# A helical minibinder against a bacterial cupin type-2 domain-containing protein

Target sequence: MKIIACGSVPTVIAPEKYFTGRVLQTPIIEKEPPARLRATLVSFEPGARTHWHTHPLGQTLYVTAGAGLVQTWDGPIQEIRAGDVISFAPGEKHWHGAAPKSAMTHIAMQEALDGVHADWLETVSAEQYGG

Starting binder sequence: SNFEPNAANLKKTLKAGRKAAKKIKDKDAAKKMEGVIKDLEKAGGDLKKLLKVLRKAKKILKKAKKKNPFDLGIAFQLYRVKVLTYKVEDALR

Predicted structure:
């Protein structure tokens, strides 16, 4: 058994290459092979969001605080809030982030396949974000 | 991650898809993937033709995945084709 103390792992600013607005990432766990799990705590300032992206084995979000938005490529924007679970299928193009006036924090969980955790695509424009 | 939606990168991906189909002994998928690779060689740099090739490959690999739902090789190559399809579509917009 291993306990990783809160605050012992640094929080980093998410790269603008993959995110719009200010986003903070705190690693939760990255399992060693043959396990594949990676989990990250992600905090979005109001209006901040991921770019469009995909995961080879899908992604699961658990919202821990605030109000957010999620959208699949062919779907409508949907609201999410603390306590919600969101499951994206393998290869499903999507984005997620905070609502316009509320911060949002979630756990993101995904598995690598052949060392690939995600493929990042284009930005989510202000027009797309606004609906 | 690092990609160009060009004929060379599509060819590499489609050949990997054919190899994955052969490995699970899906002769129909492997043969159809060979045909798609030949179509790619004729497409040159035309993004609309590359998109048609990718959509054919996606259908072939989806069918192969249904026949062997636990095979990670087919699942990964289908995923790669999906990602490249999105990148070609974005380049056309």
């Amino acid at each position: 058994m291993k306990i990783i103390a809160c605050g012992s792992v640094p929080t980093v600013i998410a790269p603008e290459k993959y995110f719009t607005g200010r986003v903070l990432q705190t690693p939760i766990i990255e399992k060693e092979p043959p396990a594949r799990l990676r989990a990250t705590l992600v905090s979005f300032e109001p209006g901040a969001r991921t770019h469009w992206h995909t995961h080879p084995l899908g992604q699961t979000l658990y919202v821990t605080a605030g109000a957010g938005l999620v959208q699949t490529w062919d779907g409508p924007i949907q609201e999410i809030r603390a306590g919600d679970v969101i499951s994206f299928a393998p290869g499903e193009k999507h984005w997620h982030g905070a609502a316009p006036k509320s911060a949002m924090t979630h756990i993101a969980m995904q598995e690598a396949l052949d060392g690939v955790h995600a493929d990042w695509l284009e930005t989510v424009s202000a027009e797309q974000y606004g609906g | 991650s690092n990609f160009e939606p060009n004929a060379a990168n599509l060819k590499k991906t489609l050949k990997a898809g054919r190899k994955a189909a052969k490995k699970i002994k899906d002769k129909d998928a492997a043969k159809k993937m060979e045909g798609v690779i030949k179509d790619l060689e004729k497409a040159g740099g035309d993004l609309k033709k590359l998109l048609k090739v990718l959509r054919k490959a996606k259908k072939i690999l989806k069918k192969a995945k249904k026949k062997n739902p636990f095979d990670l090789g087919i699942a990964f190559q289908l995923y790669r084709v999906k990602v490249l399809t999105y990148k070609v579509e974005d380049a056309l917009r």

The site on the cupin combined strand residues, including Thr54, Asp119, Leu121 and Glu122, with loops carrying His55, Pro56, Trp73, Gly91, Lys93, Leu113, Asp114 and Val116. The 93-residue binder met it mainly through helix 4. Nothing was measured at the bench: all structures and effects on binding came from a model. A script chose the substitutions, making each candidate from the current lead, the best design up to that point.

## The middle of helix 4

The first candidate changed the binder's lysine 82 to methionine, which tended to improve predicted binding. The lysine had only grazed the target's Pro90 and Gly91, whereas the methionine packed against Gly91. An uncharged, flexible side chain probably lay more comfortably on this exposed backbone. Elsewhere, binder Tyr86 gained a hydrogen bond to the Gly91 backbone and binder Phe3 settled against target Asp119, while binder Arg80 lost its salt bridge to that aspartate. This candidate became the current lead.

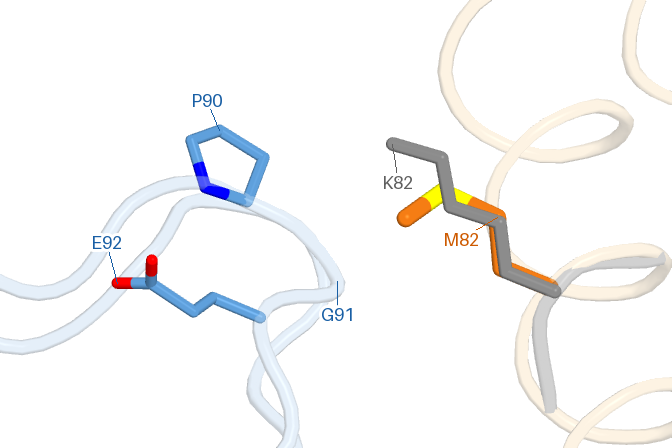
Lysine 82 to methionine beside Pro90, Gly91 and Glu92, with the old side chain gray, the new one orange and target residues blue. Here and below, any dashes link polar atoms that lie close in one sampled model; the description keeps to bonds found in a majority of the models.

Judged against the current lead, the tyrosine 79 to phenylalanine variant had a far looser predicted hold on the target. The binder's tyrosine had packed against target Thr54, His55, Pro56, Gly91 and Asp119, and hydrogen bonded to Thr54 and to both the side chain and backbone of Asp119. With phenylalanine, the model could not place the binder reliably. The two residues differ only by a hydroxyl, which suggested that this group's hydrogen bonds anchored the helix.

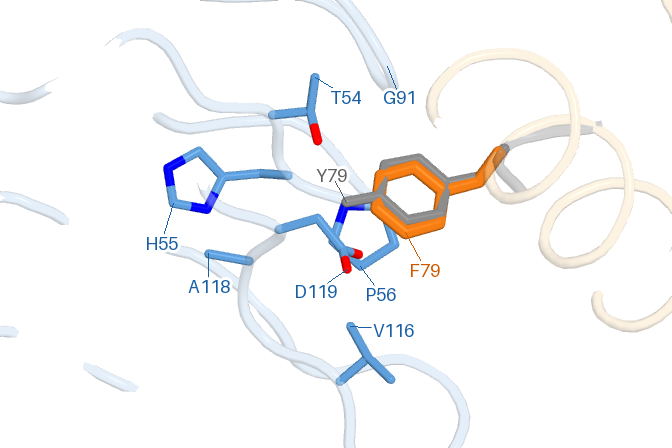
Tyrosine 79 to phenylalanine, overlaid on the earlier pose, near target Thr54, His55, Pro56 and Asp119.

## Position 83 and the ends of the chain

For valine 83 to lysine together with arginine 93 to leucine, the model expected binding to fall sharply. Binder Val83 had rested on target Asp119, while binder Arg93 had packed on target Trp73 and formed a salt bridge with Glu122. No dependable pose emerged for the variant. Leucine could not keep the salt bridge, and lysine may have crowded the valine's space, but the two effects could not be separated.

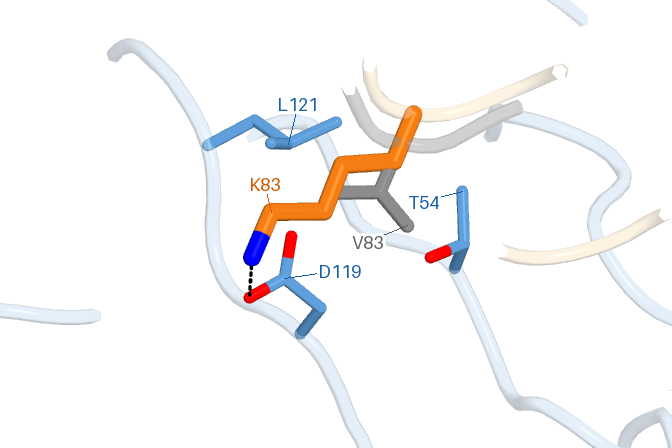
Valine 83 to lysine near target Thr54, Asp119 and Leu121.

Once phenylalanine 3 was changed to lysine, the binder was predicted to grip about as tightly as the current lead. The phenylalanine, in the binder's opening loop, had lain against target Asp119. The lysine made no lasting contact, despite carrying the opposite charge to the aspartate. The ring's packing therefore seemed dispensable, and the current lead stayed as it was.

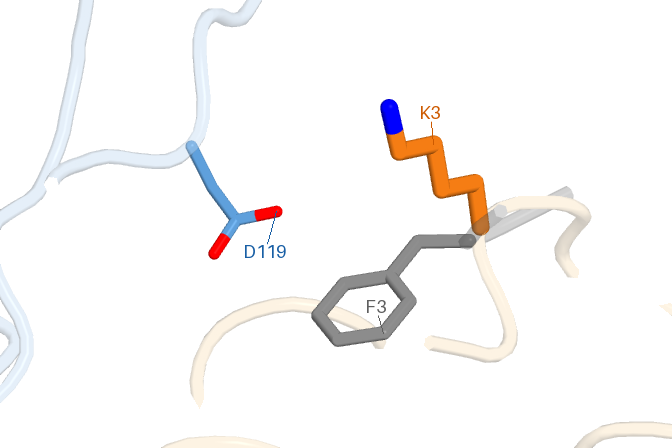
Phenylalanine 3 to lysine near target Asp119.

At the binder's other end, arginine 93 to tyrosine tended to worsen predicted binding severely. The arginine had sat close to the target's own Lys93, a like charge, but removing that repulsion brought no net benefit, and the binder's position became uncertain. Tyrosine could in principle stack on target Trp73, but it had no positive charge to offer Glu122.

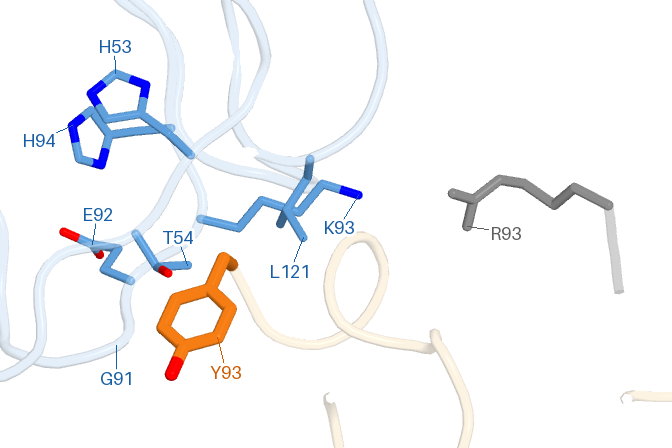
Tyrosine replacing binder arginine 93, overlaid on the earlier pose, near target His53, Glu92, Lys93 and His94.

Set against the current lead, arginine 93 to phenylalanine also gave a much looser modelled hold. Again no trustworthy arrangement replaced the arginine's contacts with target Trp73 and Glu122. With or without a hydroxyl, a ring was a poor substitute. Arginine probably suited this spot because its flat, charged tip can both lie against a tryptophan and pair with a carboxylate.

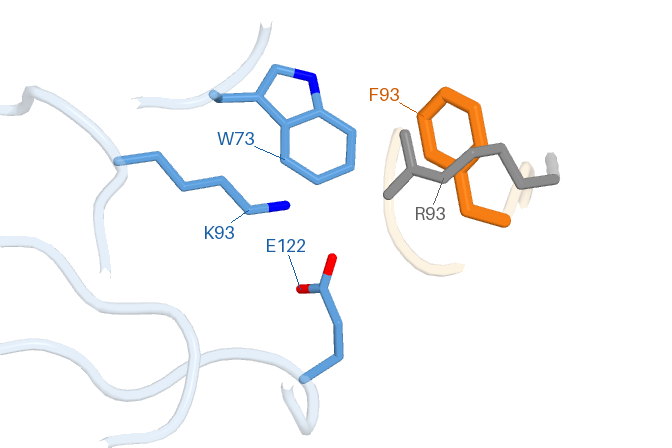
Phenylalanine replacing binder arginine 93, overlaid on the earlier pose, beside target Trp73, Lys93 and Glu122.

## Helix 4 along the target's loops

For tyrosine 79 to methionine, predicted binding fell steeply, and the model found no convincing way to dock the binder. Methionine is hydrophobic and adaptable, but it has neither a broad ring to lay against target His55 and Pro56 nor a hydroxyl for Thr54 and Asp119. Nonpolar bulk alone was apparently not enough here.

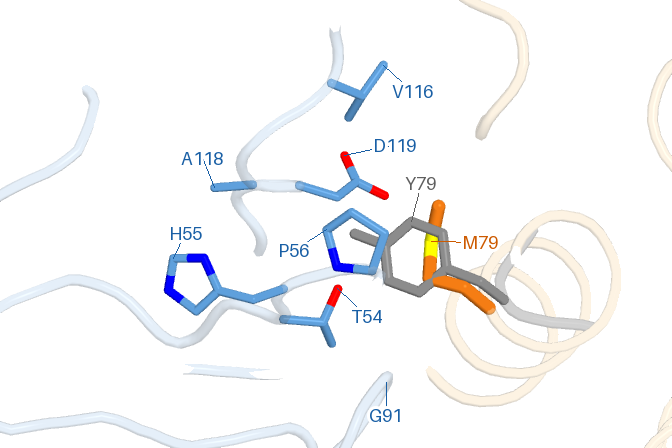
Tyrosine 79 to methionine among target Thr54, His55, Pro56 and Asp119.

With tyrosine 79 changed to arginine and valine 83 to alanine, the binder was expected to grip far more loosely than the current lead. Both original residues had touched target Asp119, and the variant had no reliable pose. Arginine can donate hydrogen bonds, though probably not with the tyrosine's geometry, and alanine offers less packing surface than valine. Their separate contributions remained unknown.

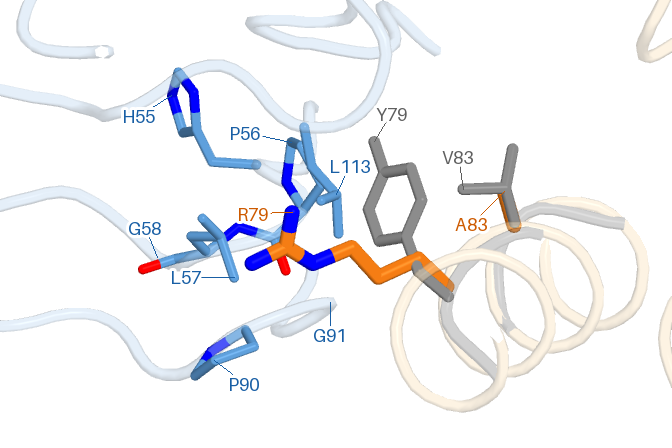
Tyrosine 79 to arginine with valine 83 to alanine, overlaid on the earlier pose, near target His55, Pro56, Pro90 and Gly91.

Leucine 72 to tryptophan tended to worsen predicted binding. The binder's leucine had packed against target Leu113 alone, and the tryptophan kept that contact while also reaching Arg36 and Leu57. Touching more of the target thus did not make a better design. The contacts did not explain the decline, although the large, rigid ring may have fitted awkwardly.

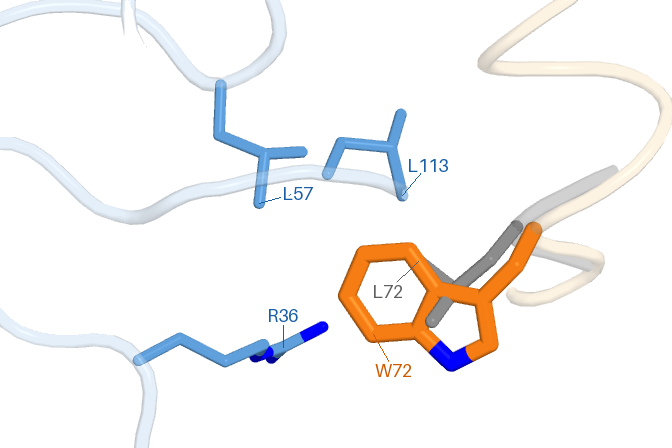
Leucine 72 to tryptophan beside target Arg36, Leu57 and Leu113.

Judged against the current lead, a candidate combining tyrosine 79 to phenylalanine with methionine 82 to asparagine had a far weaker predicted hold. Its placement on the target was unresolved. The shorter, polar asparagine may have given up the methionine's packing on target Gly91, but removing the Tyr79 hydroxyl had already caused a large predicted loss by itself, so little could be learned about position 82.

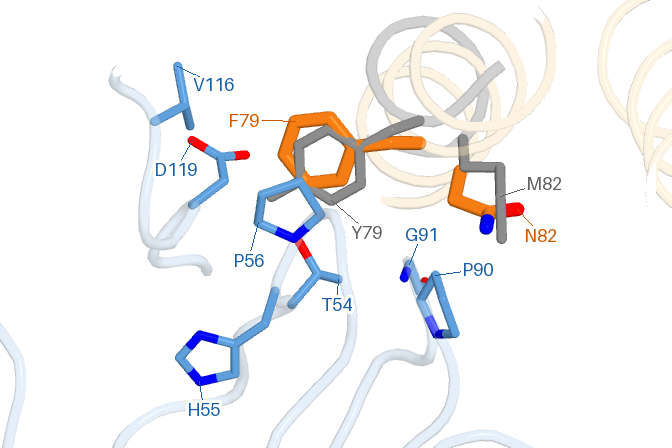
Tyrosine 79 to phenylalanine with methionine 82 to asparagine, near target Thr54, Pro56, Gly91 and Asp119.

## The body of the binder and the rim of the site

For leucine 47 to aspartate together with glutamine 77 to phenylalanine, the model expected binding to rise. Neither binder position, in helices 3 and 4 respectively, touched the target steadily before or after. Elsewhere, binder Lys19 gained a salt bridge to target Asp114 and binder Arg80 recovered its bridge to Asp119, while binder Phe3 left that aspartate. The effect was presumably indirect, perhaps a shift in how the helices sat, and neither substitution could be credited alone. Both were carried forward with Met82 in the new current lead.

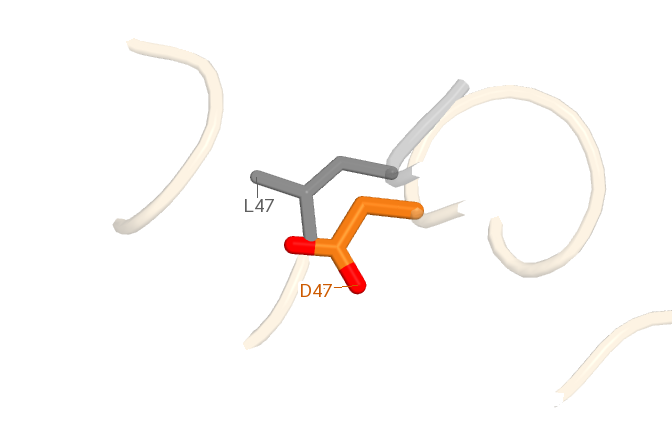
Leucine 47 to aspartate, with no target residue close enough to be drawn.

Once lysine 19 was changed to methionine and tyrosine 79 to aspartate, the modelled grip was far looser than the current lead's. No credible pose remained. Methionine could not maintain the salt bridge to target Asp114, and the aspartate would have replaced the tyrosine's ring with a short acidic group near target Asp119. Given the earlier results, position 79 could have accounted for the loss, leaving the worth of Lys19 unsettled.

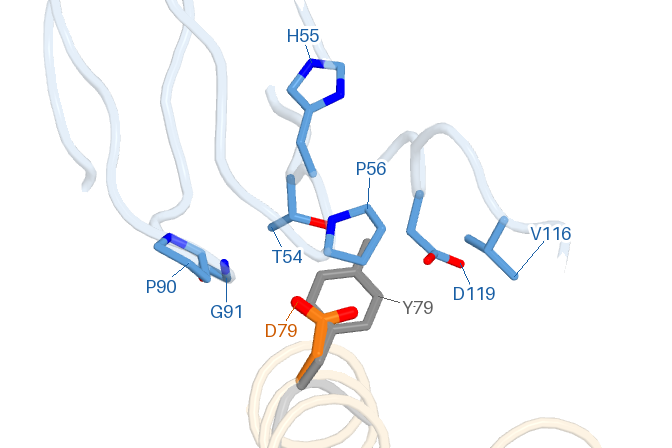
Tyrosine 79 to aspartate, overlaid on the earlier pose, near target Thr54, His55, Pro56 and Asp119.

Lysine 27 to glutamate, in the binder's helix 2, tended to worsen predicted binding greatly. Neither side chain made a steady contact with the target. Even so, the salt bridges from binder Lys19 to target Asp114 and from binder Arg80 to target Asp119 both vanished, and Phe3 returned to Asp119. The charge reversal may have disturbed the helices or made the binder less attractive to an acidic patch, but the contacts did not establish a cause.

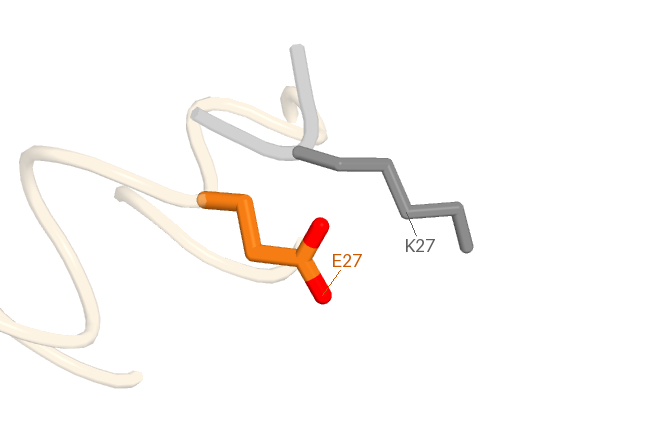
Lysine 27 to glutamate, with no target residue within drawing range.

Compared with the current lead, the variant carrying alanine 7 to glutamate and lysine 32 to glutamate had a predicted hold that was neither firmer nor looser. These positions, in binder helices 1 and 2, stayed clear of the target. Added negative charge was tolerated here, which suggested that the result at position 27 reflected its location more than the binder's overall charge. The pair was not kept.

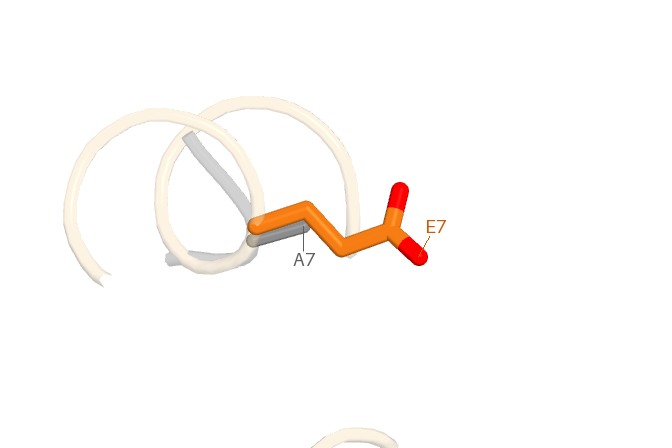
Alanine 7 to glutamate, with no target residue near enough to show.

## The aromatic face of helix 4

For alanine 7 to glutamate paired with phenylalanine 76 to tyrosine, the model expected binding to hold. Binder position 7 again made no steady contact, and the tyrosine packed on target Leu113, Asp114 and Val116 just as the phenylalanine had. The shared ring appeared to do the work, since the added hydroxyl found no hydrogen-bond partner on the target. The current lead was unchanged.

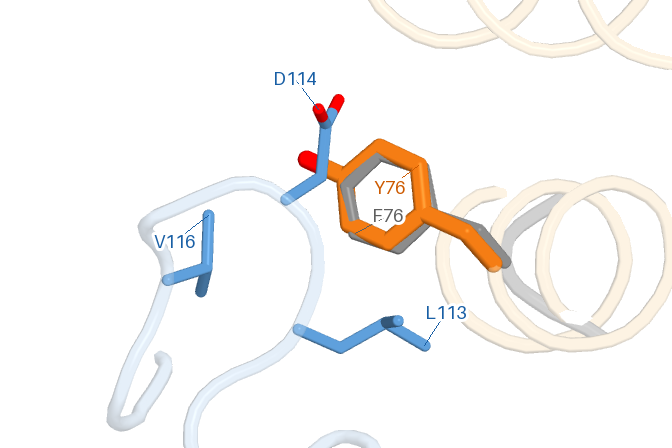
Phenylalanine 76 to tyrosine against target Leu113, Asp114 and Val116.

With tyrosine 79 changed to phenylalanine and tyrosine 86 to tryptophan, the binder was predicted to grip much more loosely than the current lead. Phe79 still packed on target Thr54, His55, Pro56 and Gly91, but lost the hydrogen bonds and all contact with Asp119. Trp86 kept its packing on target Lys93 and Leu121 and its hydrogen bond to the Gly91 backbone, but traded Thr54 for Trp73 and lost the bond to the Lys93 backbone. Binder Lys87 gained a salt bridge to Asp119. These gains evidently did not offset the losses, though the tryptophan's own effect was not isolated.

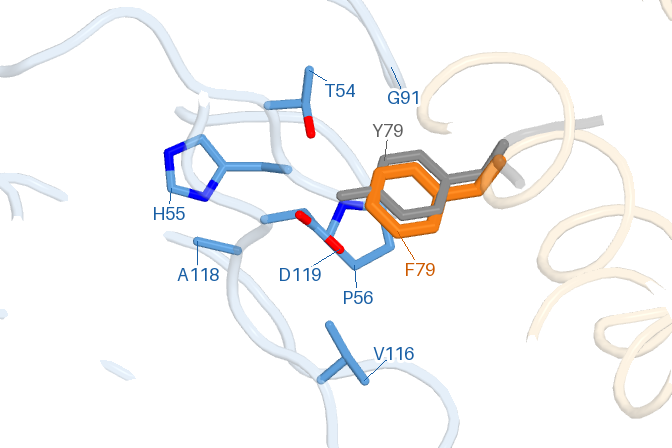
Tyrosine 79 to phenylalanine among target Thr54, His55, Pro56, Gly91 and Asp119.

## What the target wanted from a binder

The best design carried leucine 47 to aspartate, glutamine 77 to phenylalanine and lysine 82 to methionine. Its predicted binding was far better than the starting design's, and its interface was modelled with confidence.

Final binder sequence: SNFEPNAANLKKTLKAGRKAAKKIKDKDAAKKMEGVIKDLEKAGGDDKKLLKVLRKAKKILKKAKKKNPFDLGIAFFLYRVMVLTYKVEDALR

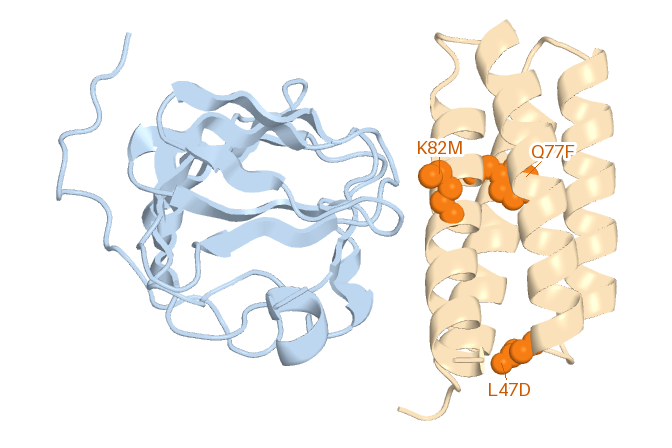
The final complex, with the target pale blue, the binder pale orange and side chains that differ from the start as orange spheres.

The predictions favored tyrosine at binder position 79, with its ring against the target's His55 and Pro56 and its hydroxyl bonded to Thr54 and Asp119. They also favored arginine at 93, between target Trp73 and Glu122. Every candidate that replaced either residue had much weaker predicted binding.

Around those anchors, the model preferred methionine over lysine at 82 and leucine over tryptophan at 72, and accepted phenylalanine or tyrosine at 76. Binder Val83, Tyr86 and Lys87 completed the packing on target Asp119 and Leu121, while binder Lys19 and Arg80 paired with target Asp114 and Asp119, although none of these five was tested alone.

Away from the target, the predictions favored keeping Asp47 and Phe77 together and retaining Lys27. The changes to avoid were removing the hydroxyl at 79, putting a neutral ring at 93, oversizing 72 and reversing the charge at 27.